Biochemist: The target is an Edaphobacter PEP-CTERM protein-sorting domain-containing protein.

Target sequence: MKLGRFACLLALPAALTLTTLAAHADTFDWSLTGPAASLGGFPGTGSGTLTATQSTGDEWVINSITGTFDDSAITGLVKFEFSDNLLFPNSTFLDTDGLGFETANGTEVNVWSAYAPGSTDITPGNNYSEIVSGSGFGVGTFSLTPVAATPEPSTLVLFGTGLLSAAGVARRRSLRS

Starting minibinder: NEILKKILEIIKEAFDEVAPILHKLFELAKKEDDEKLKKLARELSKILVDLDDAYNEVKAIKDEEDKDKDDKDK

Backbone model:
Amino acid sequence: MKLGRFACLLALPAALTLTTLAAHADTFDWSLTGPAASLGGFPGTGSGTLTATQSTGDEWVINSITGTFDDSAITGLVKFEFSDNLLFPNSTFLDTDGLGFETANGTEVNVWSAYAPGSTDITPGNNYSEIVSGSGFGVGTFSLTPVAATPEPSTLVLFGTGLLSAAGVARRRSLRS
Amino acid sequence: NEILKKILEIIKEAFDEVAPILHKLFELAKKEDDEKLKKLARELSKILVDLDDAYNEVKAIKDEEDKDKDDKDK
């Protein structure tokens, strides 16, 4: 099943097409929230959705971002400051170079994690930093939540097979109880 | 407690003094394309995160102690 996604990538003459069309991109809800109890909170806040494609392990490449930042529409990803636009959904969400985007009013934003992906002993708190063009630096929270995806066909087949097997076992046990 | 109040003031002052310098350091690291300055800027940004966390922890302790004293004085 994981090799099925890899096999699609191995068809390289169509793979540029398959990578761009068949690459599995997940959708995530994101938010930037400045805490009320902060010495210097995020200069701006926002929320929306983004899409990313898994590159290797927990490292994903962000493909697009939408939403609002300080009531301005986000127009796209940009290279701002040191942003690399990578996503780590199962650890720190961002690395120490983080996410960069631009808004309709010309603002550029870089958000990054204080902790590298895979770090241990992470202290709870405002563990993300933000630089906003024309405004400055602050700390706060970046949240990332997967949007419920349509189950993949192989996942449905696997769950269906497992459910039918479990139902068969339960039926035998129920008849004996 | 005056000790907790003093600690809060010191942490706040440190944050307020370092944050503008950090902003300038990010600008310098970008201008020079200097990996050592970039690393320093990231390290300083983490220190500001830690100061903010410490401030909130000390403040929570102080608020809890003030509540306990108020309850006893009533």

Structural biologist: All structures and binding outcomes here are computed predictions, not measurements.

Biochemist: Is the binder edit pair R42L/D53L beneficial? R42 grazes target T96 and D97, and D53 hydrogen-bonds to target N126's backbone.

Structural biologist: No, it is predicted to be highly detrimental. The binder cannot be placed reliably, so lost polar interactions are only a possible cause.

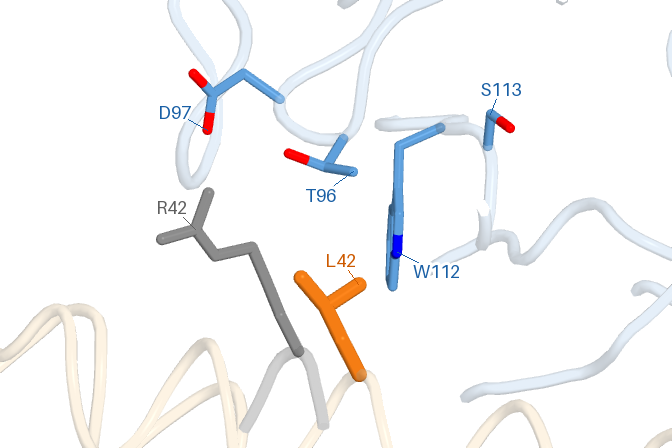
R42L near target T96, D97 and W112, with the old side chain gray, the new orange and target residues blue. These views use one predicted model apiece and draw its polar contacts as dashes; the text goes by what most predictions agree on, which may be fewer bonds.

Biochemist: F15M/K38V/D52F/D53T is predicted to bind better: agree or disagree? F15 touches target L39 and G40, K38 pairs with target D97, and both binder aspartates hydrogen-bond to target N126.

Structural biologist: Disagree; predicted binding is worse. No dependable arrangement emerges to show which edit matters.

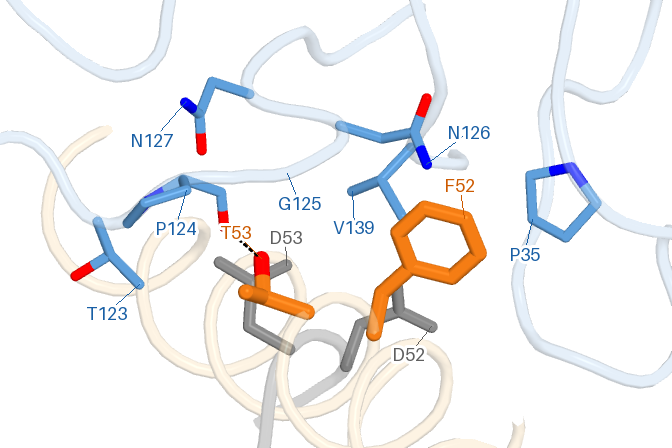
D52F/D53T near target N126, N127 and V139.

Biochemist: Does L22I/K46W/D50E gain modelled affinity? L22 meets target F137, K46 lies against target A114 and Y115, and D50 brushes that tyrosine.

Structural biologist: No, predicted affinity falls, and the geometry is too uncertain to explain why. The starting design stays.

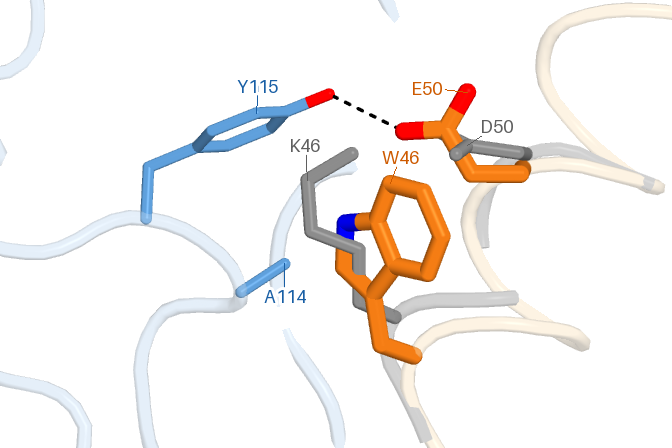
K46W/D50E near target A114 and Y115.

Biochemist: Does K36E/D53N undermine the running best? K36 has no lasting target contact, while D53 bonds to target N126's backbone.

Structural biologist: No, predicted binding improves, and both edits carry forward. Binder N53 keeps that bond and adds one to target N127. Since binder E36 makes no steady contact, the likelier contributor is the amide, which can both donate and accept hydrogen bonds.

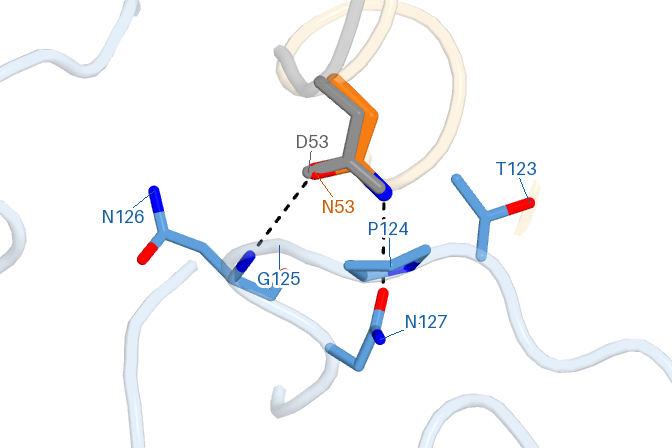
D53N near target N126 and N127.

Biochemist: How does E27R/D52V/Y55V rank? E27 skims target E81, D52 hydrogen-bonds to target S38, L39 and N126, and Y55 leans on that leucine.

Structural biologist: Below the running best in predicted binding. Binder V52 touches target G40 and V139 without those bonds, and binder V55 hardly reaches target L39. Both probably loosen the hold on this loop.

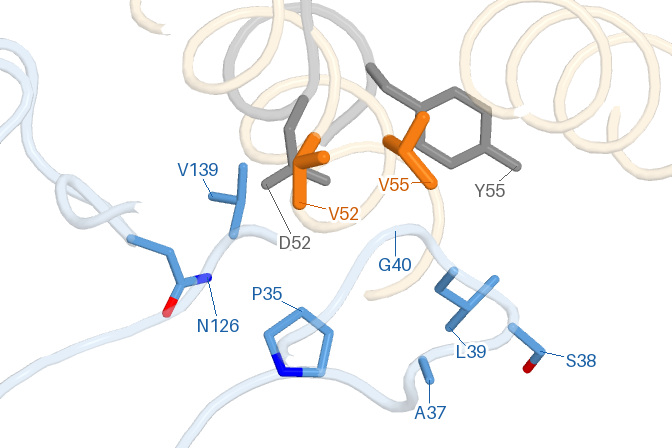
D52V/Y55V near target S38, L39 and V139.

Biochemist: Is F26Y/K30R beneficial? F26 nestles against target F82, W112 and I131, while K30 scarcely reaches target E81.

Structural biologist: No, it is modelled as detrimental, although binder Y26 keeps those partners and binder R30 forms a salt bridge with target E81. Perhaps the hydroxyl suits that hydrophobic patch poorly.

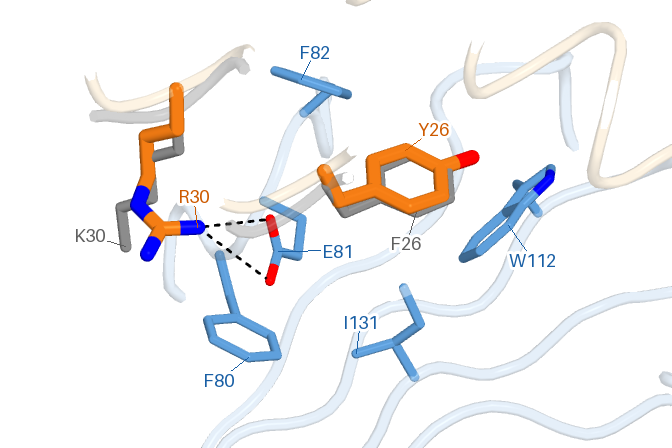
F26Y/K30R near target E81, F82 and W112.

Biochemist: Would you agree that K46A/L48M/D52L/Y55K is predicted to bind better? K46 contacts target A114 and Y115, L48 meets target F137, and D52 and Y55 hold the target's L39 loop.

Structural biologist: I disagree; it is expected to bind worse. Binder M48 keeps its partner and binder K55 bonds to target L39's backbone, but lost hydrogen bonds at 52 and reduced packing at 46 and 55 may outweigh that.

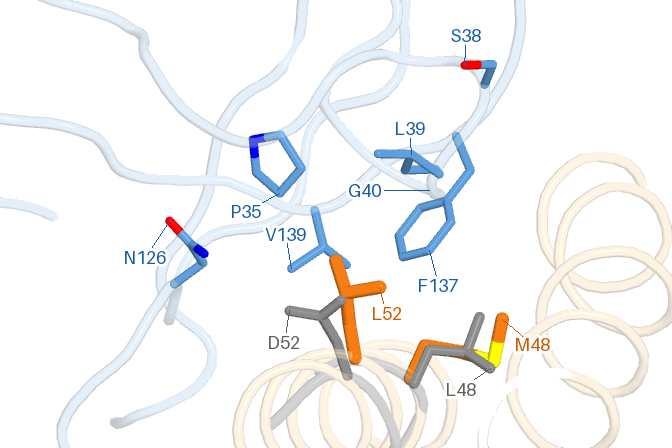
D52L/L48M near target L39, F137 and V139.

Biochemist: Does R42M/Y55F raise computed affinity? In the running best, R42 hydrogen-bonds to target T96, D97 and N110 and forms a salt bridge with that aspartate. Y55 rests on target L39.

Structural biologist: No, predicted affinity drops sharply. Binder F55 retains its contact, and binder M42 still lies against target T96 and W112. Methionine cannot reproduce arginine's polar network, which is probably the main loss.

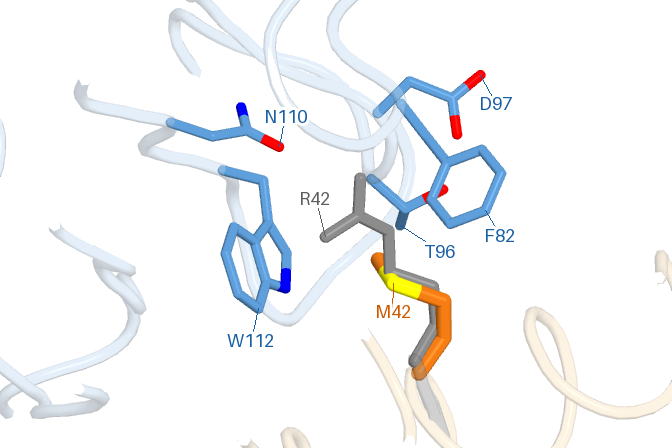
R42M near target T96, D97 and N110.

Biochemist: Does A19V/L22M/K38R undermine the running best? A19 grazes target F137, L22 presses against it, and K38 contacts target F82 and D97.

Structural biologist: No, it builds on it in the prediction, and all three edits are kept. Binder V19 and M22 make much the same contacts as before. Binder R38 preserves the salt bridge and adds packing against target D97, while binder R42 gains a bond to target E81's backbone. A closer fit around these acidic loops may help, though no edit is isolated.

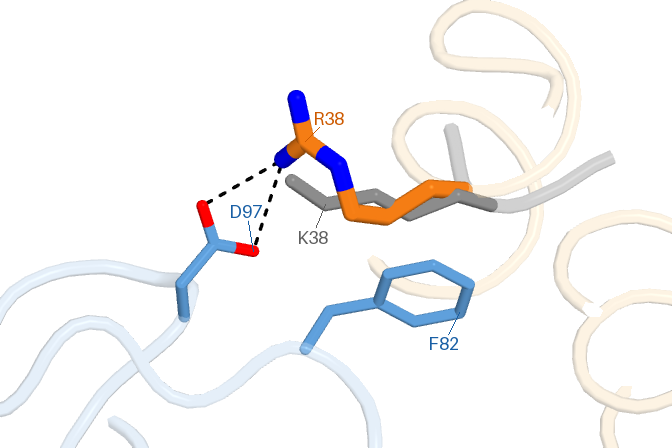
K38R near target F82 and D97.

Biochemist: Where does F15Y/H23L/D52F rank? F15 touches target L39 and G40, H23 touches target I131 and G136, and D52 bonds to target S38 and L39.

Structural biologist: About level in predicted binding, so the running best stays. Binder Y15 adds a bond to target G40's backbone, and binder F52 spreads across target P35, L39, G40, G41, N126 and V139. These gains may offset losing the aspartate's bonds and the target G136 contact.

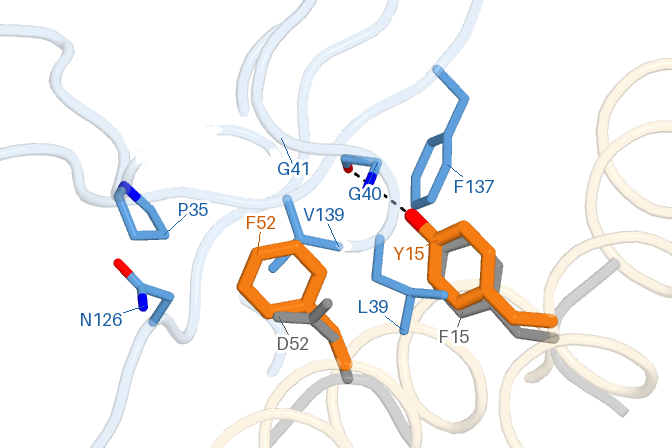
D52F/F15Y near target P35, G40 and V139.

Biochemist: Is F15Y/H23L/L25F/D52K beneficial? It replaces the same three residues, plus L25, which lacks a steady target partner.

Structural biologist: No, it is computed to be detrimental. Binder K52 bonds to target L39 but not S38, and binder Y15 makes only glancing contact. Lysine may lack the compensating packing that phenylalanine offers at 52.

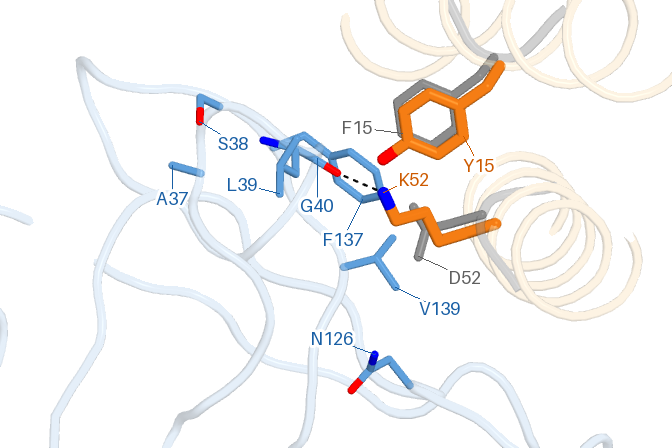
D52K/F15Y near target S38, L39 and G40.

Biochemist: L48F/L51M/D52N is expected to be a better binder: agree or disagree? L48 meets target F137, L51 brushes target L39, and D52 bonds to target S38 and L39.

Structural biologist: Disagree; predicted binding is far worse. Binder F48 also reaches target G40 and V139, but binder N52 loses target S38, and binder F26 and A29 lose target F82. The bulkier ring may shift the helices.

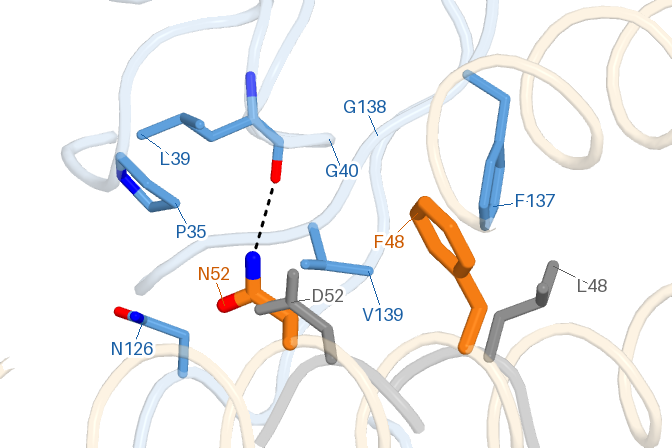
D52N/L48F near target G40, F137 and V139.

Biochemist: Does I11L/A29L/D50E/Y55R gain predicted affinity? I11 and D50 graze target L39 and Y115 respectively, while A29 sits against target F82 and Y55 against target L39.

Structural biologist: No, expected affinity falls steeply. Binder L29 keeps its partner, and binder R55 trades packing for a backbone bond to target L39, which also loses binder F15. Uncovering that leucine is one plausible cause.

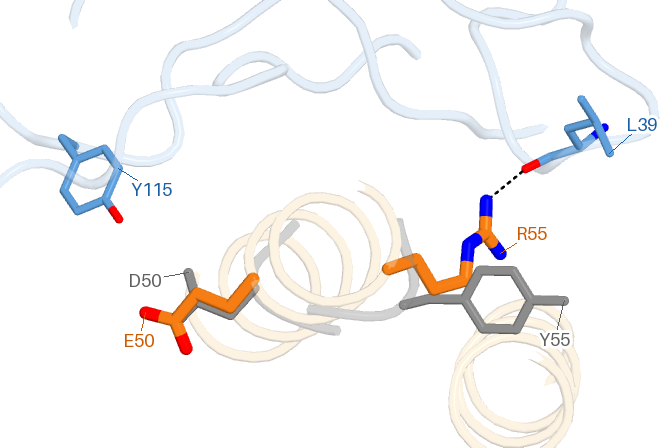
Y55R/D50E near target L39 and Y115.

Biochemist: Does A29L/R42F/K46R/L48I undermine the running best? R42 makes the polar network around target D97; the others touch target F82, Y115 and F137 respectively.

Structural biologist: Yes, severely, by prediction. Each replacement keeps its packing partners, but binder F42 makes no salt bridge or hydrogen bonds, again suggesting that packing cannot replace them.

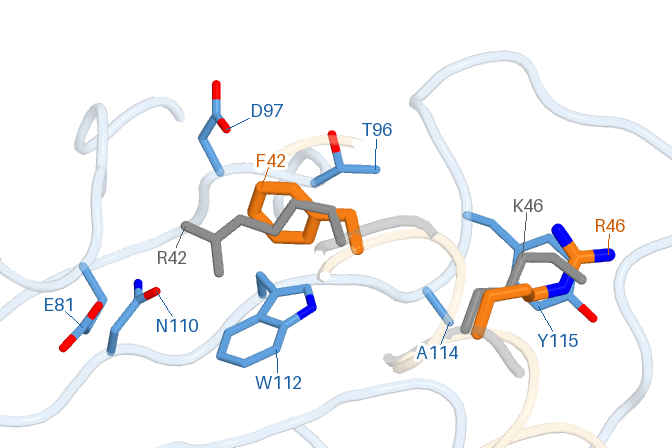
R42F/K46R near target D97, W112 and Y115.

Biochemist: How does F15T/R42L rank? This step replaces the ring against target L39 and G40 and that same arginine beside target D97.

Structural biologist: Far below the running best in predicted binding. There is no trustworthy placement, possibly because both anchors go at once.

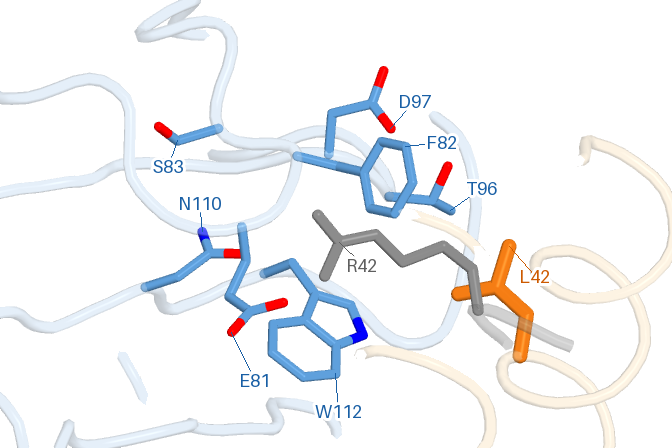
R42L near target E81, D97 and N110.

Biochemist: Is F15W/L37A/D52H/D71G beneficial? F15 and D52 hold the target's L39 loop, while L37 and D71 have no regular target partners.

Structural biologist: Yes, it is predicted to be beneficial, and all four edits stay. Binder W15 bridges target L39 and G40 to target F137 and V139. Binder H52 lies against target P35, N126 and V139 and hydrogen-bonds to target N126 and L39's backbone. Broader packing combined with polar bonds probably helps, though individual contributions are unresolved.

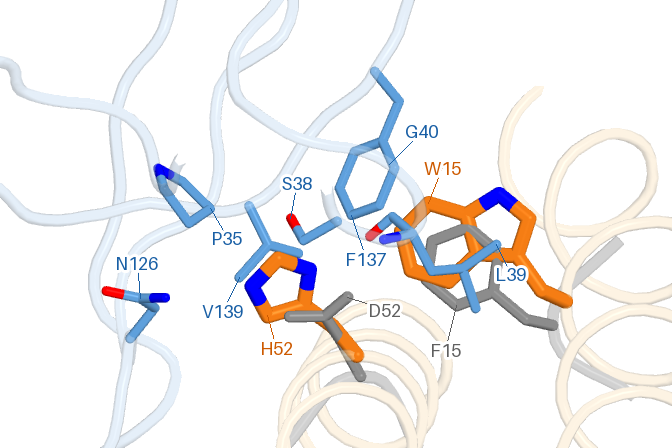
D52H/F15W near target L39, N126 and F137.

Biochemist: Which design is best overall?

Structural biologist: The one carrying F15W/A19V/L22M/K36E/L37A/K38R/D52H/D53N/D71G. It has a confidently modelled interface and is predicted to bind far better than the start.

Final sequence: NEILKKILEIIKEAWDEVVPIMHKLFELAKKEDDEEARKLARELSKILVDLHNAYNEVKAIKDEEDKDKDGKDK

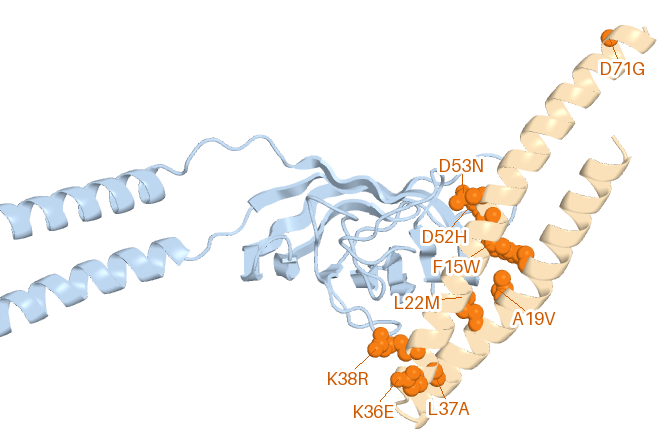
The final complex, with the target pale blue, the binder pale orange and side chains differing from the start as orange spheres.

Biochemist: What does this target want from a binder?

Structural biologist: The predictions favor hydrophobic packing flanked by polar anchors. On the binder's first helix, that means a large aromatic at 15 for target L39 and F137, methionine at 22 for target F137, and phenylalanine at 26 for target F82, W112 and I131.

On the second helix, they favor arginines at 38 and 42 beside target D97, a hydrogen-bonding ring at 52 and an amide at 53 beside target N126, and tyrosine at 55 over target L39. Between these, binder S45 bonds to target W112, while binder K46, L48 and V49 supply packing.

They argue against hydrophobic replacements at 42, giving up hydrogen bonds at 52 without broad packing in return, and small or charged residues at 55. Because the edits come in groups, each preference remains an inference.